Fitting a nanobody to a bacterial pleckstrin homology domain

How does a binder grip a surface where greasy and charged side chains lie side by side? That is the problem posed by this site on a pleckstrin homology domain-containing protein from Bacillaceae. Its strands mix aliphatic and aromatic residues with lysine and arginine, and covering a polar group costs it its water. Every structure and every effect on binding described here is computed, not measured.

The target: MRFIAQHPYIKVSRQIKWTEQKIIEEELSLILYEDRIETQFHVHYIRDVWDVSYKSTSAGTGLLYLHTRSGVNAFYVKQNPSQFIDHFIKIKASL

The starting nanobody: EVQLVESGGGVVQPGGSLRLSCVASRIPYPILVMAWYRQTPGNQRDWLATIDIDGDTNYADSVKGRFTVSRDNAKNTVYLQMNSLRPEDTALYYCRDAVNDYWGQGTLVTVSS

Numbering runs sequentially along each chain, not by an antibody scheme. In the starting model, the binder's CDR1 loop lies against target V12, R14, I23, T61, L63 and Y76. CDR2 gathers around target K55, CDR3 meets target V12 and A74, and framework W47 rests on target S70 to V72. Each candidate makes one change to the running best and is compared with it.

Q: What does Y29F, in CDR1, do?

A: It ranks about the same and is not kept. Either ring rests on target V12, so the tyrosine hydroxyl appears to add little.

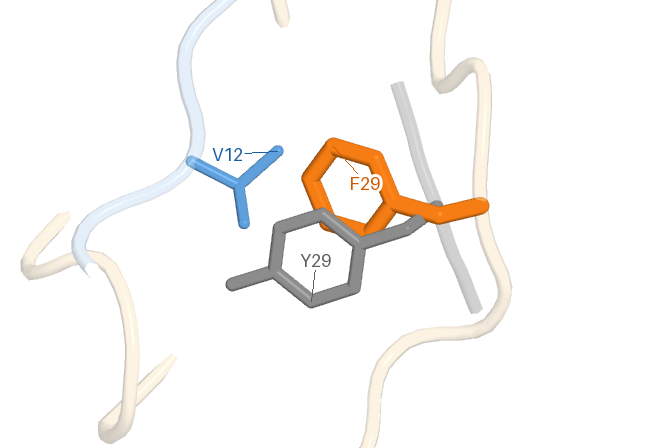
Y29F beside target V12, with the old side chain gray, the new one orange and target residues blue, as in all the close-ups. The close-ups each come from a single predicted structure, whose polar contacts are dashed; the text goes by what most predictions agree on, which may be fewer bonds.

Q: How does N58K, in CDR2, fare?

A: The ranking hardly moves, and N58 stays. Asparagine lies against target V72, whereas lysine reaches target H67 instead, apparently an even trade.

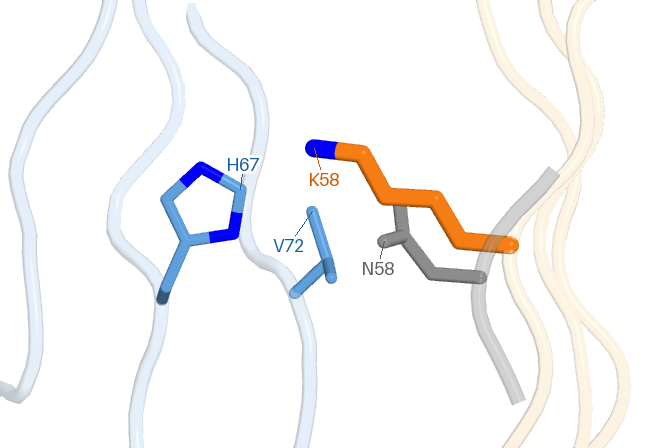
N58K with target H67 and V72.

Q: What about V99I, in CDR3?

A: This is a predicted gain, and it becomes the running best. Valine rests on target A74. Isoleucine keeps that contact and extends to target F75 and Y76. Its extra carbon probably helps by covering more of this hydrophobic strand.

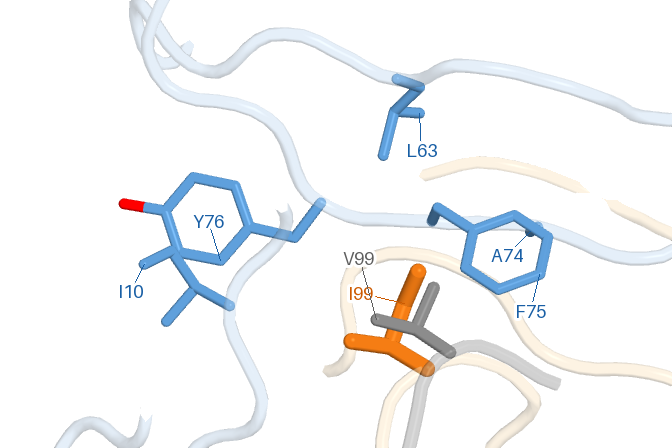
V99I with target I10, L63, A74, F75 and Y76.

Q: What follows from A98D, next door?

A: The candidate ranks level and is set aside. Alanine only grazes target A74, and aspartate only grazes target V72, N73 and A74. Binder P28 picks up target V12, but position 98 itself seems too loosely engaged for the charge to matter.

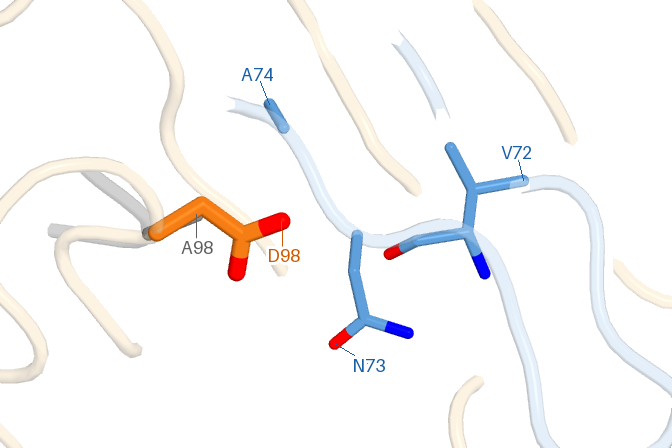
A98D with target V72, N73 and A74.

Q: And T50H, in CDR2?

A: There is no real difference, so T50 remains. Threonine just brushes target V72, while histidine settles against both Y65 and V72. Binder E1 gains a backbone hydrogen bond to target R14, but binder N58 loses V72. The new contacts may simply offset the old.

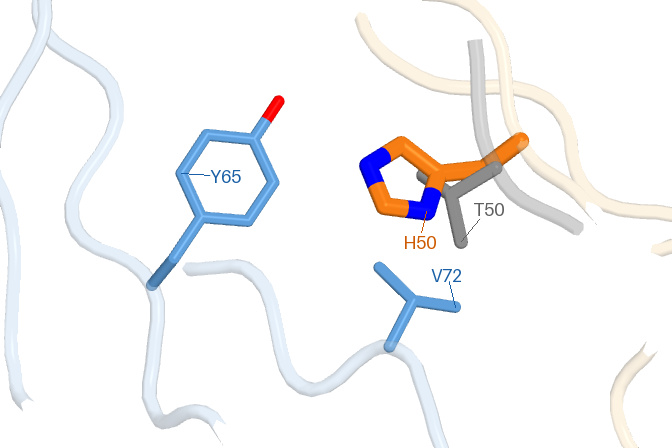
T50H with target Y65 and V72.

Q: What happens with D52R, also in CDR2?

A: It ranks far worse and is dropped. The aspartate forms a salt bridge with target K55, and with arginine no reliable binding arrangement emerges. A positive charge beside lysine is a plausible cause, but there are no contacts to check.

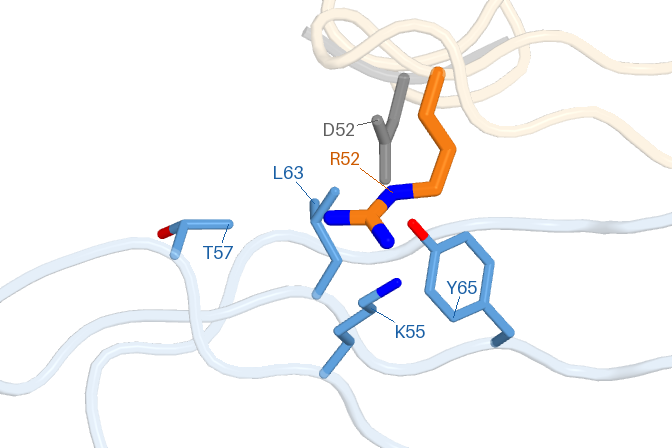
D52R with target K55, T57, L63 and Y65.

Q: Where does D56T, in the same loop, lead?

A: To a large predicted loss, so D56 stays. Its salt bridge to target K55 dwindles to a glancing touch, and the binder shifts. Binder L32 leaves target T61 and L63, and binder V33 also leaves L63. New contacts, including binder I53 on L63, do not compensate. The bridge may help position the whole binder.

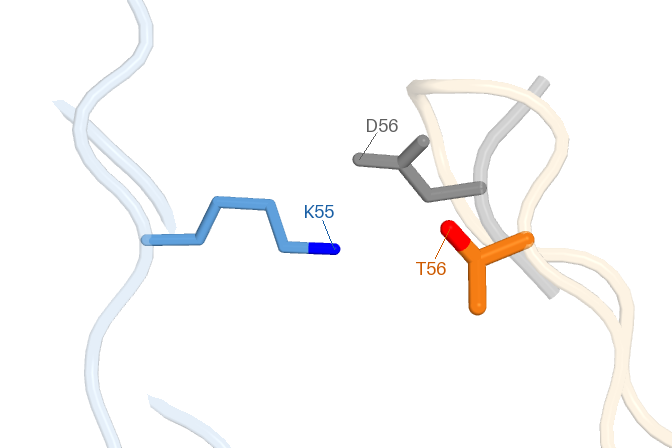
D56T with target K55.

Q: How does D52W compare?

A: It also ranks far worse and is discarded. Tryptophan cannot replace the salt bridge to target K55, and the binder has no dependable placement. Either bulk or lost charge could be responsible.

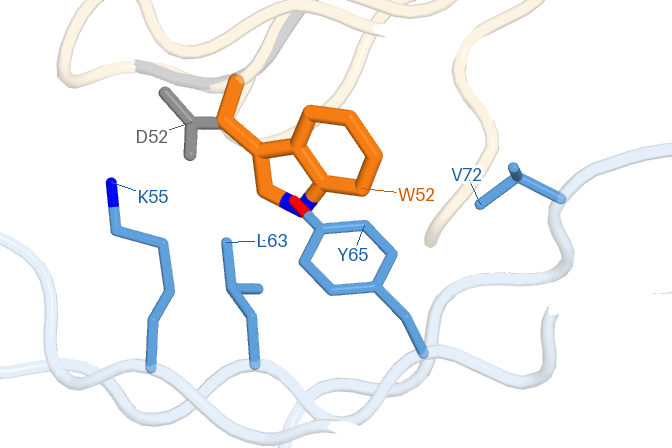
D52W laid onto the earlier design's pose, with target K55, L63, Y65 and V72.

Q: What about D52S?

A: Another large predicted loss leaves D52 in place. The carboxylate that pairs with target K55 is gone, and again the placement is uncertain. Serine is small and neutral, so neither crowding nor repulsion explains all these results. The missing carboxylate is the likelier common cause.

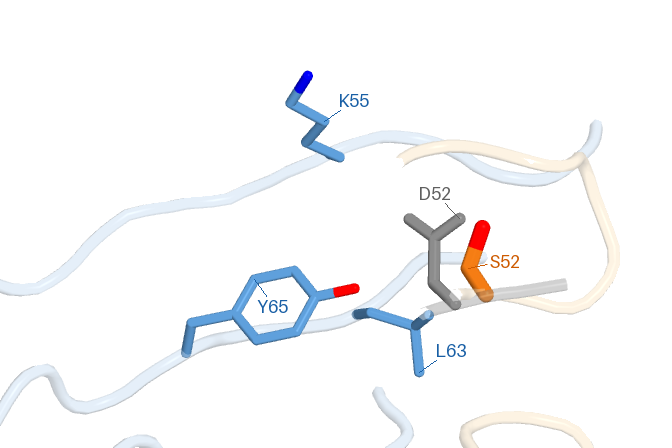
D52S with target K55, L63 and Y65.

Q: What does D54I, in CDR2, bring?

A: It ranks far worse and is not carried forward. Aspartate forms a salt bridge with target K55, lies against T57, and hydrogen-bonds to S58, including its backbone. Isoleucine merely leans on K55. Binder L32 also loses target T61, and binder I53 loses T57. A nonpolar side chain seems ill suited to these polar partners.

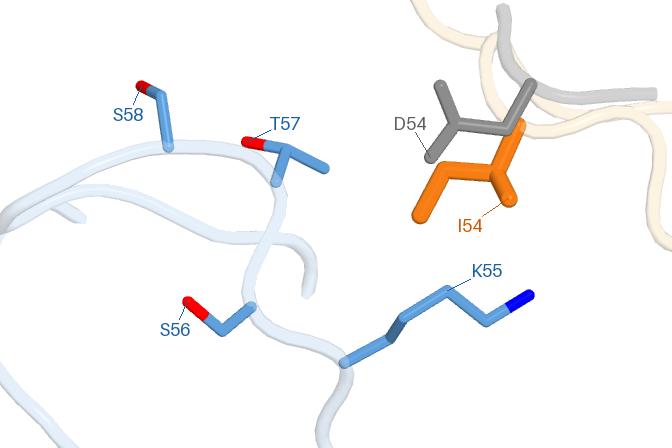
D54I with target K55, S56, T57 and S58.

Q: How does N58F fare?

A: It ranks better and joins I99 in the running best. Where asparagine meets only target V72, phenylalanine spans Y65, H67 and V72. A broad ring plausibly suits this partly aromatic patch, covering at once what asparagine and lysine reach separately.

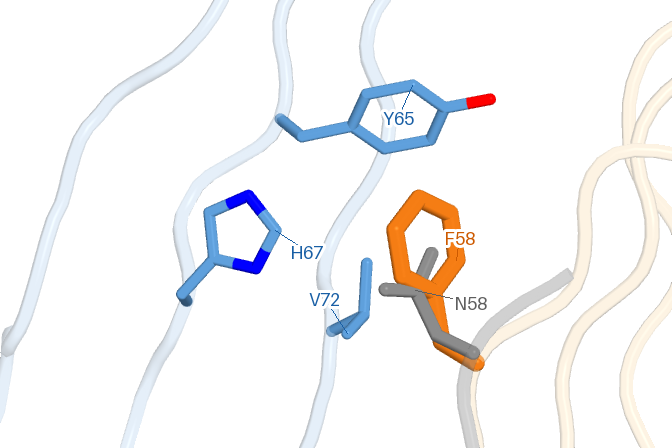
N58F with target Y65, H67 and V72.

Q: What comes of D54Q?

A: The result is a tie, and D54 stays. Glutamine gives up the salt bridge and the bonds to target S58, but hydrogen-bonds to target K55 and the backbone of S56 while still touching T57. Binder D52 gains target L63 as binder I53 loses T57. Set beside isoleucine, this suggests that position 54 needs hydrogen bonding more than charge.

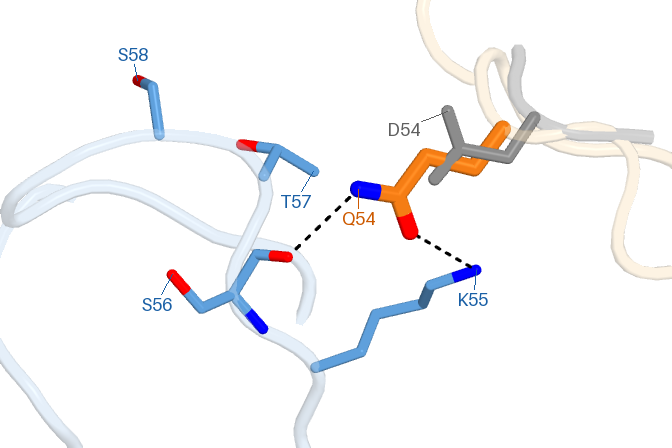
D54Q with target K55, S56, T57 and S58.

Q: What does F58S do?

A: The predicted loss is large, and F58 is retained. The ring's cover of target Y65, H67 and V72 shrinks to a faint touch on V72. Serine is probably too short to reach across the patch.

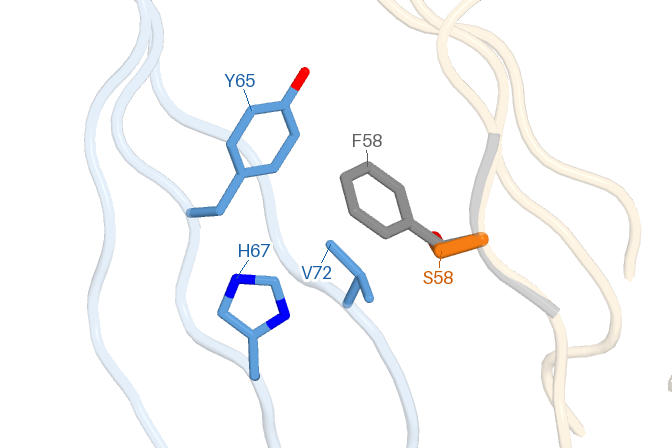
F58S with target Y65, H67 and V72.

Q: And D56S?

A: It ranks worse and is not kept. A hydrogen bond to target K55 replaces the salt bridge. The loss is milder than with threonine, perhaps because that bond forms, though the running best also differs. Neither hydroxyl side chain matches the carboxylate.

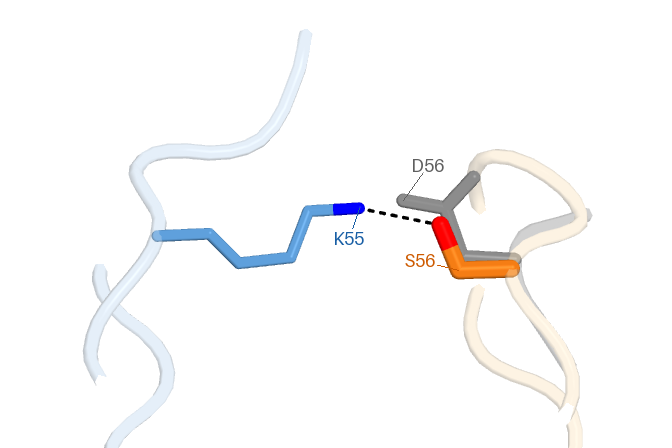
D56S with target K55.

Q: Where does F58E land?

A: It ranks worse, so phenylalanine stays. Glutamate keeps target V72 but misses Y65 and H67. Binder D52 loses its hydrogen bond to target Y65, while binder D54 lies closer against K55. Acidity appears to be no substitute for a ring here.

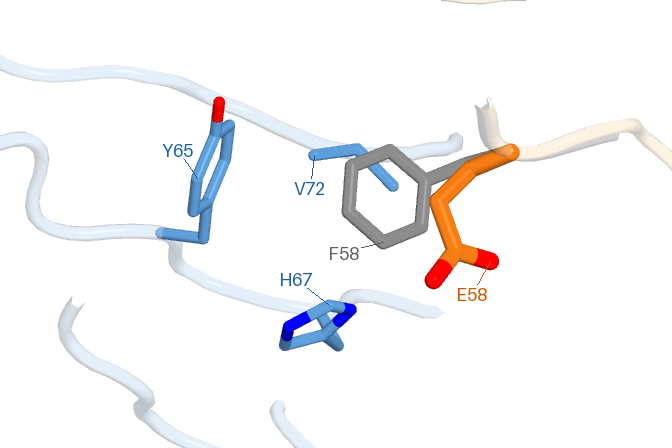
F58E with target Y65, H67 and V72.

Q: What is the effect of L32I, in CDR1?

A: It is a predicted loss, and L32 remains. Leucine touches target L63 and Y76, but isoleucine keeps only L63. A salt bridge in the running best, between binder D101 and target K11, also disappears. The side chains are isomers, so the position of the branch probably matters.

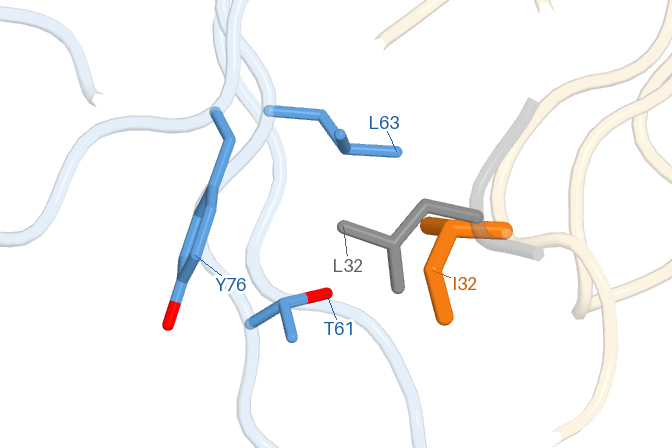
L32I with target T61, L63 and Y76.

Q: How does Y29L turn out?

A: It ranks far worse and is dropped. Tyrosine rests on target V12, whereas leucine holds no lasting contact with the target. Binder L32 loses target L63, and the bridge from D101 to target K11 goes too. Since phenylalanine is tolerated, the ring seems to be what counts, perhaps by steadying CDR1.

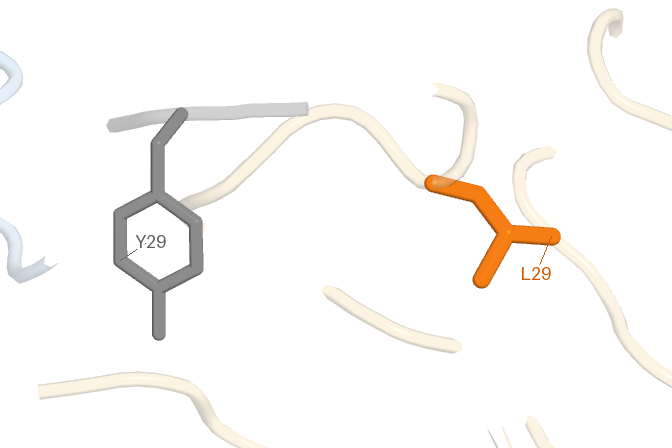
Y29L, with the old binder laid onto the new pose and no target residue close enough to be drawn.

Q: What happens with D52V?

A: This candidate ranks far worse, and aspartate stays. Valine touches target Y65, but the hydrogen bond to it and the salt bridge to K55 are gone. The binder shifts, with Y37 and W47 engaging target S70, while L32 and V33 leave target L63 and I53 leaves target T57. Once more the carboxylate looks like an anchor.

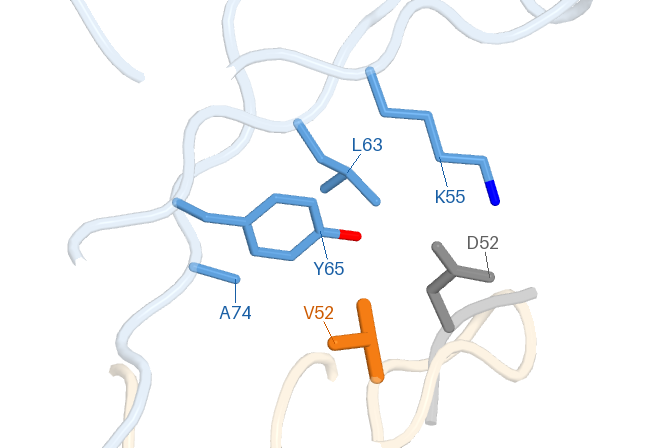
D52V with target K55, L63, Y65 and A74.

Q: What does N100Y, in CDR3, do?

A: It ranks worse and is set aside. Both residues touch target V12, but only asparagine hydrogen-bonds to its backbone. Binder I99 also loses target Y76, and binder D101 loses target K11. The larger ring may unsettle the loop as well as costing that bond.

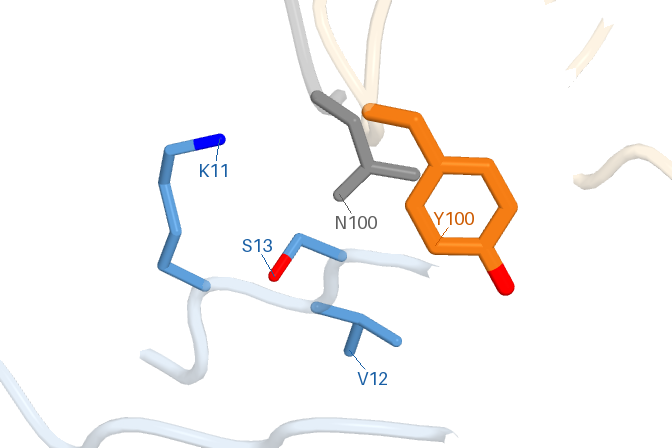
N100Y with target K11, V12 and S13.

The best design overall carries V99I and N58F. It ranks far better than the start, and its interface is predicted with confidence.

The final sequence: EVQLVESGGGVVQPGGSLRLSCVASRIPYPILVMAWYRQTPGNQRDWLATIDIDGDTFYADSVKGRFTVSRDNAKNTVYLQMNSLRPEDTALYYCRDAINDYWGQGTLVTVSS

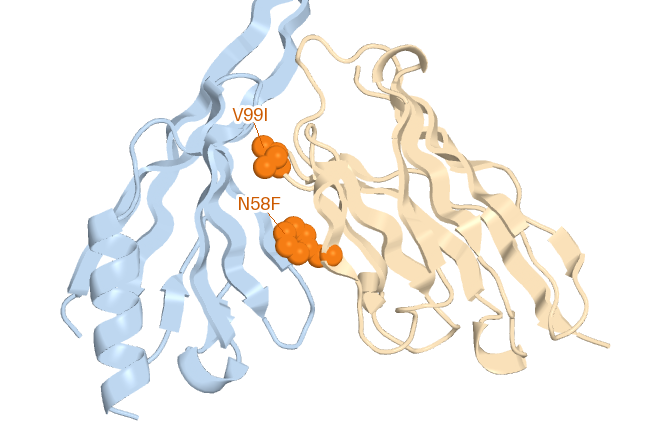
The whole final complex, with the target pale blue, the binder pale orange and the side chains that differ from the start as orange spheres.

So what does this target want? The predictions favor an acidic CDR2 around target K55, with aspartate at binder positions 52 and 56 and a hydrogen-bonding aspartate or glutamine at 54. Beside this anchor they favor broad nonpolar cover: phenylalanine at 58 over target Y65, H67 and V72, and isoleucine at 99 along target A74 to Y76. They also favor an aromatic ring at 29 against target V12, leucine at 32 against target L63 and Y76, and asparagine at 100 for the backbone of V12.

They disfavor removing the charge at 52 or 56, making 54 greasy, putting a small or acidic residue at 58, and putting a bulky ring at 100. Even the mild-looking swaps to leucine at 29 and isoleucine at 32 are predicted losses, so shape deserves as much care as chemical class.